# Computed Substitutions at an Aromatic Helix of a Rhamnan Synthesis F Family Protein

A tryptophan on a helix, flanked by three phenylalanines and a cysteine, gives this site its character. The target is a rhamnan synthesis F family protein from Burkholderiales, and the sequence shown may be only one of its domains. The binder is a minibinder of 65 residues with three helices.

Target sequence: MLRNIVISRLSRVIRISQVHRAFFWCWDRFEFYTSKHEAAKLEKIGEKKASRLAILAIFQMKGLSIFVKREVDFLVSLGYDVAVSVPHGLSEEDRAFLDARCRFRISRPNTGRDFGSYRDGILQVGFERIAEYKRVLLLNDSIYFPIGPVERFAEEFIAATSRADVVGLTENASSIRHLASFFVDSCTKIFCSDPVVKYWTSYKLYNSRFYAIRHGECGLSQVLYKCAKSIELLYSAERITEAAYRDFDGKIDNLRSTYLLSDPFWRDTKRRLISQNVSRSKDASTMVFVDNLRQILEGGSVPHSFGLHLFVAFDAPFLKRDVYYHEIYDLPQVQSALQGKVDDEILDKIILELRKRGAAHNQTFWTELMVRLGIR

Starting binder sequence: MPEDLDLKDPEDAFVLFLLLELVRSGDASEEIRETVRRTLRKAAENGDGERFRDFLFFFIRRFLR

Here is the predicted structure of the unmutated complex.
């Protein structure tokens, strides 16, 4: 009740979106041009061992987690050399782990978020070295990856990289269409083309989320959409809806009730789904569910709004670290979905980490407000 | 339960900017006023307050007049 009153008062700032954009435009320039900037450094160059390169952006201030260590080992197993880009100091132990496994290690200042780490990783490795590879993968540590069975993903992903110039996992089609930037693989002919080179060399190390979304997430995709002859998504909205038609009573139906927990938009949509399904035949209920699923997939971020479904239905071996924070799923749902498919030790660590982070409604009033306004 | 705002974080700085507007307009509860006071005291101790003030001058001059 009180939160609704405060939200109503803040909504009377009818120009929040205009002030929001102007504020962050100014913040980024002010911060950038009044701060000292240390250069990125290429700290280690190892022997080339693979035909594919992964540029891995990590942020591990409290030491390398087991998840990042598993991610590095998995990339090597897929046939990737690794360039790890790190915007902070590392313990001697963590440096030794990375240097034993990665071809390149880049140190850099903590600026520009994940896209800053991509940029400095790319520029420090250099496009001449990158061109010696057949494929370049950009990925980060915003996911638990790999978790659960990996064989289907490995087979499908590697096959997709044989067919398409660019391979992504998911796409957001709500406003500016873009690939989810936490995992994007490109052939080096496209990655080293003039437009892509110009994109990365012109990318600014600004710290606002507004810049990172608009010029990072969306900006990279716009360049790739223009340059690539083919783009393939492992978990496209089309693929998900087709699978839902074929296997409605299967794995997807087991998660059908999950949409009502958190985000008011998804909560209202799921209420409509349940109401319609109760009054209809099974075949009609299936078509209504699939139609509403398509609307959800087209209207939002698939890794957040459908992330646990991807794991269950498609053996997608990842889950966003902020899946519980955004209140799409509760912890019992995460536990139940992962149990039996993820080692108990790994599952316990995931649940512990999600619980420590908490959900937005378990945070202060102001954190909840910022999440609901889309600022965080 | 008030949360500490980190003025090095762009999003927290924006929240403080909105809270200052509520205080200026007379619409701020005591909880909001206390959050603002605590944030500004902490910022003064570490120099972030002066930087935030200089930023506000830049922003107001550029876009708000």
């Amino acid at each position: 009740m009180l939160r609704n009153i405060v939200i109503s008062r803040l909504s009377r700032v009818i120009r929040i979106s205009q002030v929001h954009r102007a504020f962050f435009w100014c913040w980024d320039r002010f911060e950038f041009y009044t701060s000292k900037h240390e250069a990125a450094k290429l700290e280690k160059i190892g022997e080339k061992k693979a035909s594919r390169l992964a540029i891995l952006a990590i942020f591990q201030m409290k030491g390398l987690s087991i998840f990042v260590k598993r991610e590095v080992d998995f990339l090597v197993s897929l046939g990737y050399d690794v360039a790890v880009s790190v915007p902070h100091g590392l313990s001697e132990e963590d440096r030794a782990f990375l240097d034993a496994r990665c071809r390149f290690r880049i140190s850099r200042p903590n600026t520009g978020r994940d896209f800053g780490s991509y940029r400095d990783g790319i520029l420090q490795v250099g496009f001449e070295r990158i061109a010696e590879y057949k494929r370049v993968l950009l990925l980060n540590d915003s996911i638990y990856f790999p978790i659960g069975p990996v064989e289907r993903f490995a087979e499908e992903f590697i096959a997709a990289t044989s067919r398409a110039d660019v391979v992504g996992l998911t796409e957001n089609a709500s406003s500016i269409r873009h690939l989810a930037s936490f995992f994007v693989d490109s052939c080096t002919k496209i990655f080293c083309s003039d437009p892509v080179v110009k994109y990365w060399t012109s990318y600014k190390l600004y710290n606002s989320r507004f810049y990172a979304i608009r010029h990072g997430e969306c900006g990279l995709s716009q360049v790739l959409y223009k340059c690539a002859k083919s783009i393939e998504l492992l978990y496209s909205a089309e693929r998900i809806t087709e699978a839902a038609y074929r296997d409605f009573d299967g794995k997807i139906d087991n998660l059908r009730s999950t949409y009502l927990l958190s985000d008011p938009f998804w909560r209202d949509t799921k209420r409509r789904l349940i109401s319609q399904n109760v009054s209809r035949s099974k075949d009609a209920s299936t078509m209504v569910f699939v139609d509403n699923l398509r609307q959800i997939l087209e209207g939002g971020s698939v890794p957040h709004s459908f992330g646990l479904h991807l794991f269950v239905a498609f053996d997608a071996p990842f889950l966003k670290r902020d899946v519980y924070y955004h209140e799409i799923y509760d912890l019992p749902q995460v536990q139940s979905a992962l149990q039996g498919k993820v080692d108990d030790e790994i599952l316990d660590k995931i649940i512990l980490e999600l619980r420590k982070r908490g959900a937005a409604h378990n945070q202060t009033f102001w954190t909840e407000l910022m999440v609901r306004l889309g600022i965080r | 339960m008030p949360e500490d705002l980190d003025l090095k974080d762009p999003e927290d700085a924006f929240v403080l900017f909105l809270l200052l507007e509520l205080v200026r307009s007379g619409d701020a509860s005591e909880e909001i006023r206390e959050t603002v006071r605590r944030t500004l005291r902490k910022a003064a101790e570490n120099g972030d307050g002066e930087r935030f003030r200089d930023f506000l001058f830049f922003f107001i001059r550029r876009f708000l007049r």

The tryptophan is the target's Trp27, with Phe23, Phe24, Cys26 and Phe30 around it. Binder helix 3 lays Phe52, Phe55, Phe58, Phe59 and Phe63 over this surface, while Pro10, Ala13 and Phe14 of helix 1 approach it from the other side. A second target patch, around Trp366, meets Leu19 and Ile32 of the binder. Charge frames the site: the target's Arg113 pairs with binder Glu11, and its Arg376 pairs with acidic residues near the binder's N-terminus.

All structures and binding outcomes here are computed, not measured, and may be mistaken. Each mutant is compared with the current lead, which at first is the starting design.

## 1. Leucine 7 to methionine and phenylalanine 55 to tyrosine

The first mutant combines leucine 7 to methionine, in the N-terminal loop, with phenylalanine 55 to tyrosine, on helix 3. It is predicted to bind more weakly than the current lead, which stays unchanged. In the lead, Leu7 only grazes the target's Trp27, whereas Phe55 sits among Phe23, Cys26, Trp27 and Phe30. The mutant yields no trustworthy bound model, so its new contacts cannot be read. Tyrosine's added hydroxyl may suit this largely nonpolar pocket poorly, though the pair does not separate the two effects.

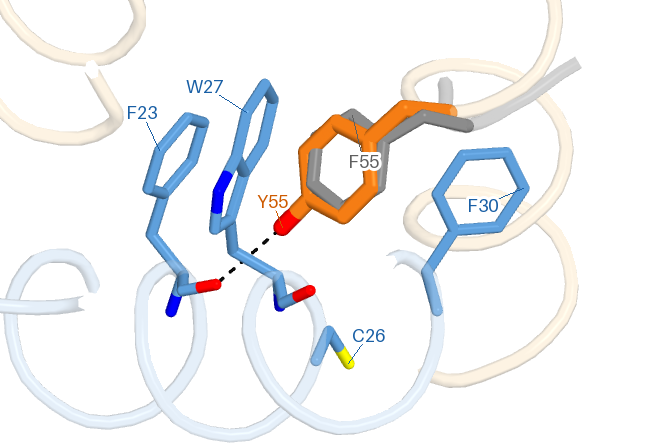
Close-up of phenylalanine 55 to tyrosine, with the old side chain in gray, the new one in orange and target residues Phe23, Cys26, Trp27 and Phe30 in blue. Each close-up shows one of several predicted models, with close polar atoms joined by dashes; a bond that most other predictions lack is treated as absent in the text.

## 2. Glutamate 11 to isoleucine and leucine 19 to arginine

Both substitutions lie on helix 1: glutamate 11 to isoleucine and leucine 19 to arginine. Predicted affinity is far lower, and the current lead is retained. Glu11 forms a salt bridge with the target's Arg113, its side chain hydrogen-bonds to the backbone of Arg209, and it also touches Ile375. Leu19 rests against Trp366. No dependable pose emerges for the mutant. A likely reason is misplaced charge, since isoleucine cannot pair with Arg113 and arginine brings a charge to an aromatic surface; the share of each is unknown.

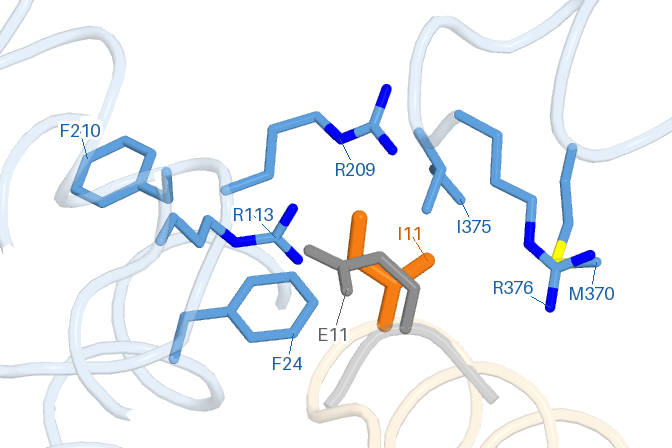
Close-up of glutamate 11 to isoleucine, with the variant laid onto the earlier design's pose, near target residues Phe24, Arg113, Arg209, Phe210, Met370, Ile375 and Arg376.

## 3. Leucine 7 to glutamate, with substitutions at 52, 58 and 63

This mutant carries leucine 7 to glutamate in the loop and, on helix 3, phenylalanine 52 to alanine, phenylalanine 58 to isoleucine and phenylalanine 63 to tyrosine. It underperforms the current lead in silico by a wide margin and is set aside. Before the change, Phe52 covers the target's Trp27, Phe58 meets Cys26 and Phe30, and Phe63 reaches Ala22, Trp25 and Cys26; Leu7 adds a slight touch on Trp27. Afterwards the modelled placement is too uncertain to assign contacts. The loss of two aromatic rings probably thins the packing, but four simultaneous changes leave no single culprit.

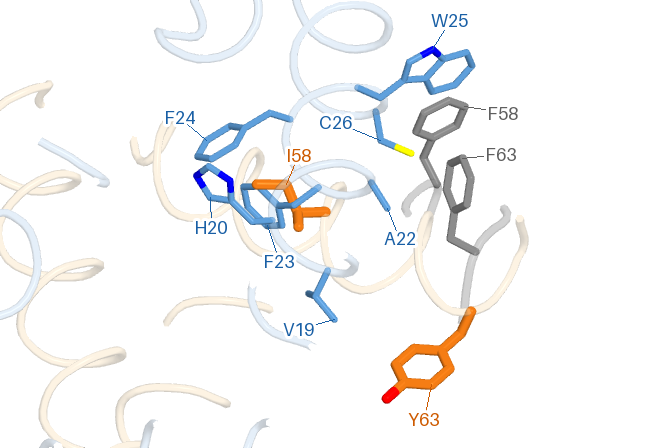
Close-up of phenylalanine 63 to tyrosine and phenylalanine 58 to isoleucine, with the variant laid onto the earlier design's pose, near target residues Val19, His20, Ala22, Phe23, Phe24, Trp25 and Cys26.

## 4. Proline 10 to aspartate and phenylalanine 52 to asparagine

Here proline 10 to aspartate, at the start of helix 1, is paired with phenylalanine 52 to asparagine on helix 3. The mutant is predicted to bind much more weakly, so the current lead stands. Pro10 lies against the target's Phe24, Trp27, Asn207 and Ser208, and Phe52 covers another part of Trp27. The contacts of the replacements remain unresolved for want of a convincing pose. Both new side chains are polar, which may cost favourable nonpolar contact around Trp27, but the two effects cannot be told apart.

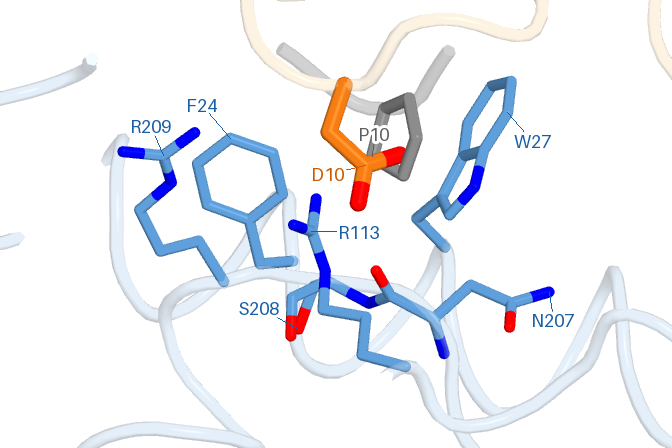
Close-up of proline 10 to aspartate, with the variant laid onto the earlier design's pose, near target residues Phe24, Trp27, Arg113, Asn207, Ser208 and Arg209.

## 5. Phenylalanine 55 to tryptophan and phenylalanine 63 to leucine

Two helix 3 positions change together: phenylalanine 55 to tryptophan and phenylalanine 63 to leucine. Predicted affinity drops sharply, and neither substitution is carried forward. In the lead, Phe55 fills the space between the target's Phe23, Cys26, Trp27 and Phe30, while Phe63 contacts Ala22, Trp25 and Cys26. The mutant's own interface cannot be modelled with confidence. Tryptophan is aromatic but larger than phenylalanine, so size may be the difficulty at 55; the simultaneous loss of a ring at 63 keeps this open.

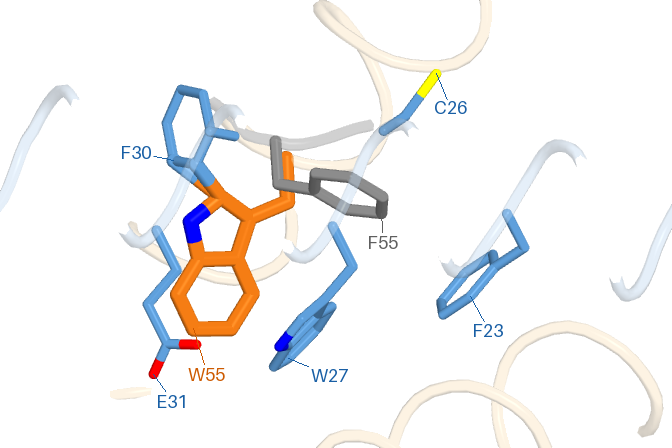
Close-up of phenylalanine 55 to tryptophan, near target residues Phe23, Cys26, Trp27, Phe30 and Glu31.

## 6. Phenylalanine 14 to leucine and threonine 35 to glycine

This mutant joins phenylalanine 14 to leucine, on helix 1, to threonine 35 to glycine, on helix 2. Predicted affinity is essentially unchanged, and the current lead is kept. Phe14 touches the target's Val19, His20, Phe23, Phe24 and Ile375; Leu14 retains all of these except Val19. Position 35 has only a marginal contact with Trp366 before and after. Elsewhere, binder Phe52 loses its contact with Trp27. Leucine is still nonpolar, which may explain why most of the contacts at position 14 persist.

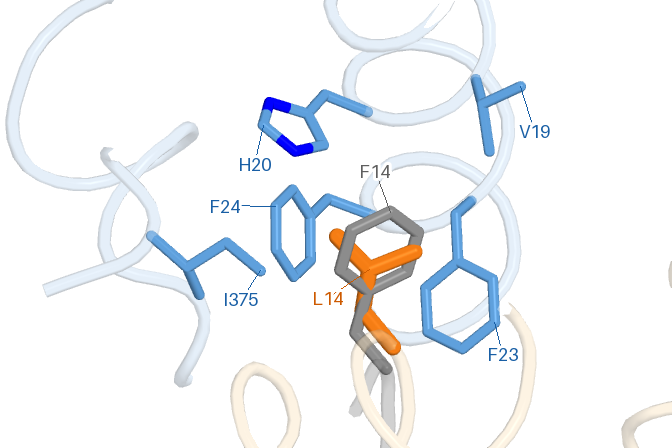
Close-up of phenylalanine 14 to leucine, near target residues Val19, His20, Phe23, Phe24 and Ile375.

## 7. Alanine 44 to serine and arginine 62 to glutamate

The substitutions are alanine 44 to serine on helix 2 and arginine 62 to glutamate on helix 3. Together they outperform the current lead in silico, and both are carried forward. Residue 44 has no lasting contact with the target in either form, and residue 62 touches Cys26 as arginine and as glutamate alike. Around them, binder Val15 gains Trp366 and Phe17 gains Val19, while Phe63 gives up Trp25 and Cys26. These mixed shifts do not explain the predicted gain, and reversing the charge at 62 is not isolated as its source.

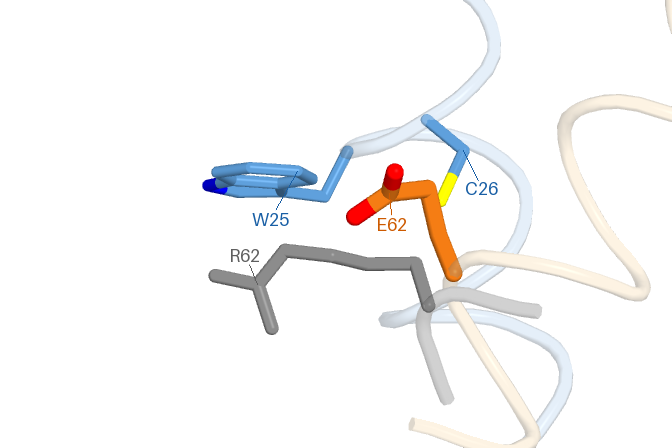
Close-up of arginine 62 to glutamate, near target residues Trp25 and Cys26.

## 8. Lysine 8 to tyrosine and arginine 51 to proline

Lysine 8 to tyrosine, in the N-terminal loop, is combined with arginine 51 to proline, on helix 3. The mutant is predicted to bind far more weakly, and the current lead remains. In that lead, Lys8 makes slight contact with the target's Trp27 and Glu31, and Arg51 hydrogen-bonds to Ser35. The modelled complex is too doubtful to show what replaces them. Proline's side chain cannot form the hydrogen bond that arginine offers, a plausible part of the loss, although tyrosine 8 may also contribute.

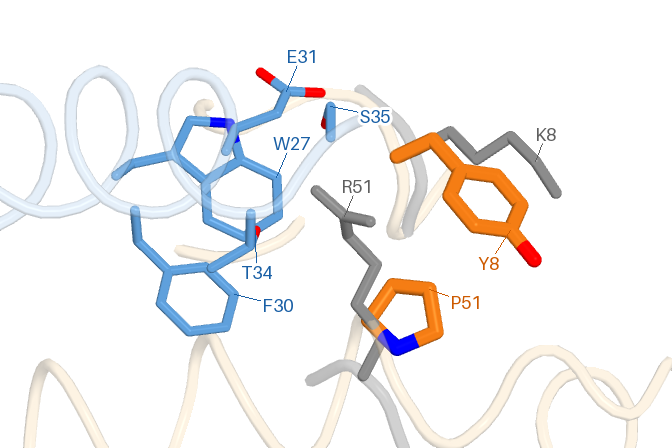
Close-up of arginine 51 to proline and lysine 8 to tyrosine, with the variant laid onto the earlier design's pose, near target residues Trp27, Phe30, Glu31, Thr34 and Ser35.

## 9. Valine 15 and isoleucine 32 to threonine, with substitutions at 49 and 65

Four substitutions arrive together: valine 15 to threonine on helix 1, isoleucine 32 to threonine on helix 2, glycine 49 to alanine on helix 3 and arginine 65 to serine at the C-terminus. Predicted affinity is higher, and all four join the current lead. Thr15 keeps the contact with the target's Trp366 that Val15 had, perhaps because the two side chains are similar in size. At 32, isoleucine's packing against Phe365 gives way to a light touch on Phe365 and Glu368. Positions 49 and 65 have no steady contact in either form. The contacts therefore do not account for the gain.

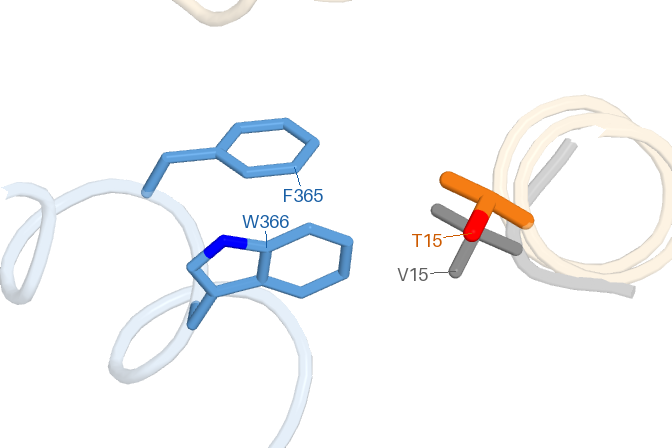
Close-up of valine 15 to threonine, near target residues Phe365 and Trp366.

## 10. Phenylalanine 17 to leucine, with substitutions at 54, 59 and 62

This mutant has phenylalanine 17 to leucine on helix 1 and, on helix 3, aspartate 54 to glutamate, phenylalanine 59 to histidine and glutamate 62 to aspartate. It is predicted to bind far more weakly, and the current lead is unaltered. Phe17 contacts the target's Val19 and Phe23; Asp54 lies against Phe30; Phe59 meets Ala22, Phe23 and Cys26; Glu62 touches Cys26. No reliable arrangement is available for the replacements. Histidine is more polar than phenylalanine and may fit that nonpolar surroundings less well, but the other three changes could matter too.

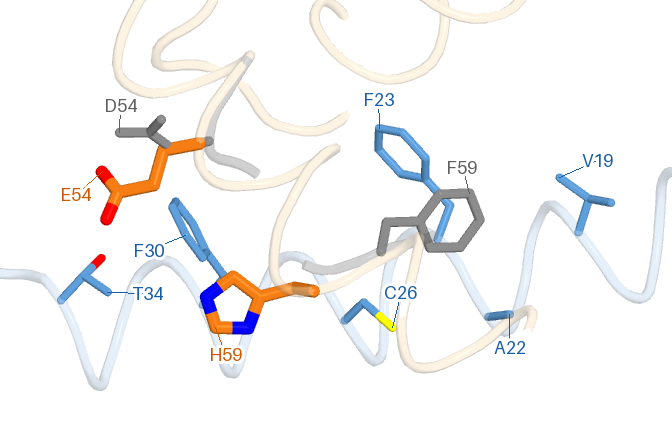
Close-up of phenylalanine 59 to histidine and aspartate 54 to glutamate, with the variant laid onto the earlier design's pose, near target residues Val19, Ala22, Phe23, Cys26, Phe30 and Thr34.

## 11. Threonine 15 to phenylalanine and threonine 32 to isoleucine

Threonine 15 to phenylalanine, on helix 1, accompanies threonine 32 to isoleucine, on helix 2. The mutant underperforms in silico, so both threonines stay in the current lead. Phe15 retains the target's Trp366 and adds Leu369, Met370 and Leu373, while Ile32 trades its faint contacts with Phe365 and Glu368 for packing against Trp366. Yet the whole pose shifts, and three binder leucines lose partners: Leu18 loses Leu369, Leu19 loses Phe365 and Leu22 loses Arg372. The bulk of phenylalanine may help force this shift, so local gains come at a cost elsewhere.

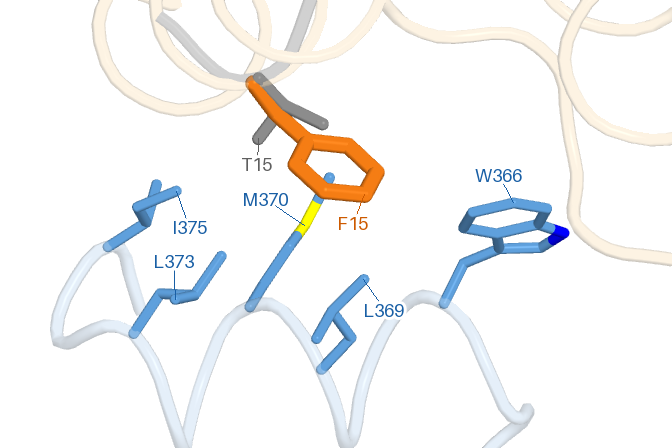
Close-up of threonine 15 to phenylalanine, with the old binder laid onto the new pose, near target residues Trp366, Leu369, Met370, Leu373 and Ile375.

## 12. Arginine 51 to isoleucine

A single substitution, arginine 51 to isoleucine on helix 3, makes up this mutant. Its predicted affinity is lower, and the current lead keeps arginine. Arg51 lies against the target's Phe30 and hydrogen-bonds to Thr34 and Ser35. Ile51 merely brushes Phe30 and makes neither hydrogen bond, although binder Leu22 gains Leu373. Because nothing else changes, the predicted loss belongs to this position. Isoleucine has no polar group to offer Thr34 and Ser35, which is the likely reason.

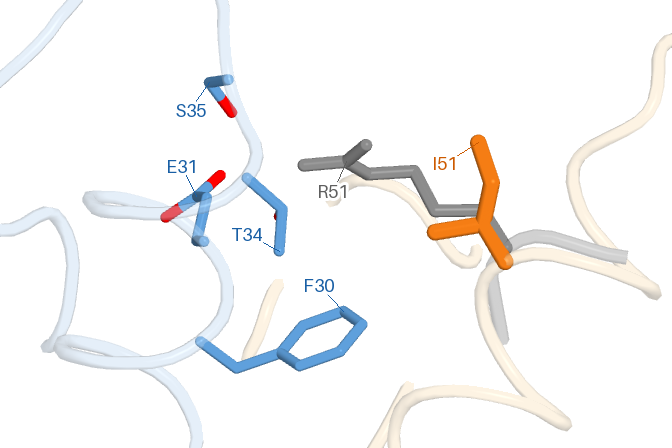
Close-up of arginine 51 to isoleucine, near target residues Phe30, Glu31, Thr34 and Ser35.

## 13. Leucine 19 to methionine

Leucine 19 to methionine, on helix 1, is again a lone substitution. The mutant is predicted to bind more tightly, and Met19 enters the current lead. Both side chains pack against the target's Phe365. The differences lie nearby: binder Leu18 exchanges Leu369 for Phe365, and Leu22 gains Phe365 and Glu368. Methionine is nonpolar like leucine but differently shaped, which may let the neighbouring leucines settle closer around Phe365.

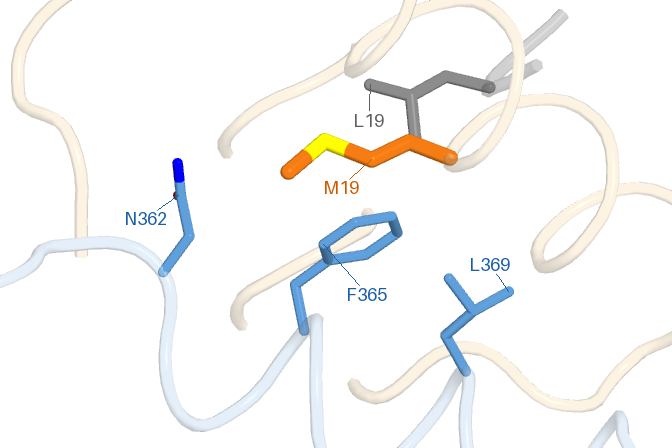
Close-up of leucine 19 to methionine, near target residues Asn362, Phe365 and Leu369.

## 14. Aspartate 27 to tryptophan and aspartate 54 to tyrosine

The substitutions are aspartate 27 to tryptophan, in the loop after helix 1, and aspartate 54 to tyrosine, on helix 3. Predicted affinity falls, and the current lead keeps both aspartates. Asp27 forms a salt bridge with the target's Arg372; Trp27 of the mutant binder only packs against that arginine. Tyr54 gains firmer contact with Phe30, which Asp54 scarcely meets, but binder Phe58 loses the same residue. Giving up a negative charge beside Arg372 may explain part of the decline, though the pair leaves the shares unresolved.

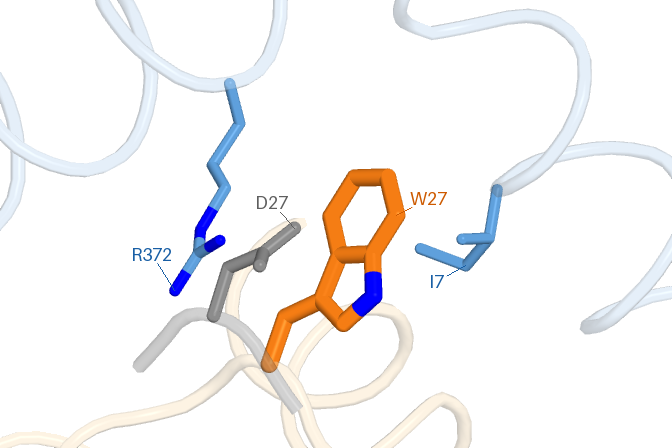
Close-up of aspartate 27 to tryptophan, near target residues Ile7 and Arg372.

## The best design and what this target wants from a binder

The best design overall is the lead established with Met19. It carries Thr15, Met19, Thr32, Ser44, Ala49, Glu62 and Ser65, and is predicted to bind far more tightly than the starting design.

Final binder sequence: MPEDLDLKDPEDAFTLFLMLELVRSGDASEETRETVRRTLRKASENGDAERFRDFLFFFIREFLS

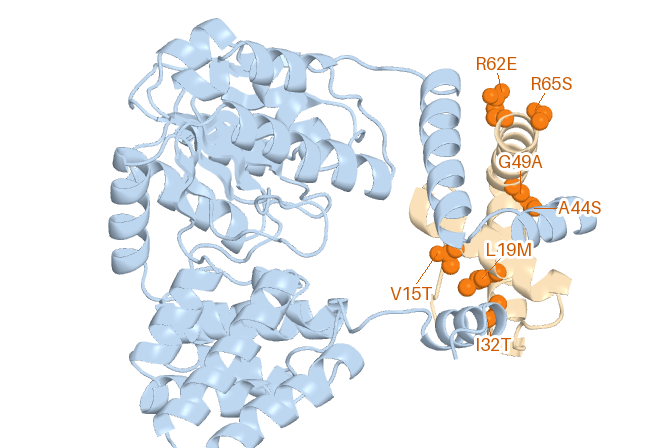
The whole final complex, with the target in pale blue, the binder in pale orange and the side chains that differ from the start shown as orange spheres.

For the aromatic helix around the target's Trp27, the predictions favor a nonpolar, mostly aromatic binder face. Phe55 is its centre: tyrosine and tryptophan both fare worse there, though always in company. Phenylalanine is also the safer choice at 52, 58, 59 and 63, where every replacement tried belongs to a losing combination. Pro10 and Phe17 deserve the same cautious respect. Position 14 is more forgiving, since leucine appears in a mutant of nearly equal predicted affinity.

Around Phe365 and Trp366, moderate nonpolar side chains look best. Methionine at 19 has the clearest support because it is tested alone; arginine there belongs to a much weaker pair. Threonine suits position 15 in the best design, whereas phenylalanine coincides with a shifted pose.

At the edges, polar partners matter. Arg51 should stay, to serve Thr34 and Ser35. Acidic residues at 11 and 27 answer the target's Arg113 and Arg372, and their nonpolar replacements appear only in weaker mutants. Glutamate at 62 is compatible with the best design, but its own contribution is unproven.

What the predictions advise against is adding bulk to a filled pocket, putting polar groups in place of the phenylalanines, and surrendering charged or hydrogen-bonding partners at the rim.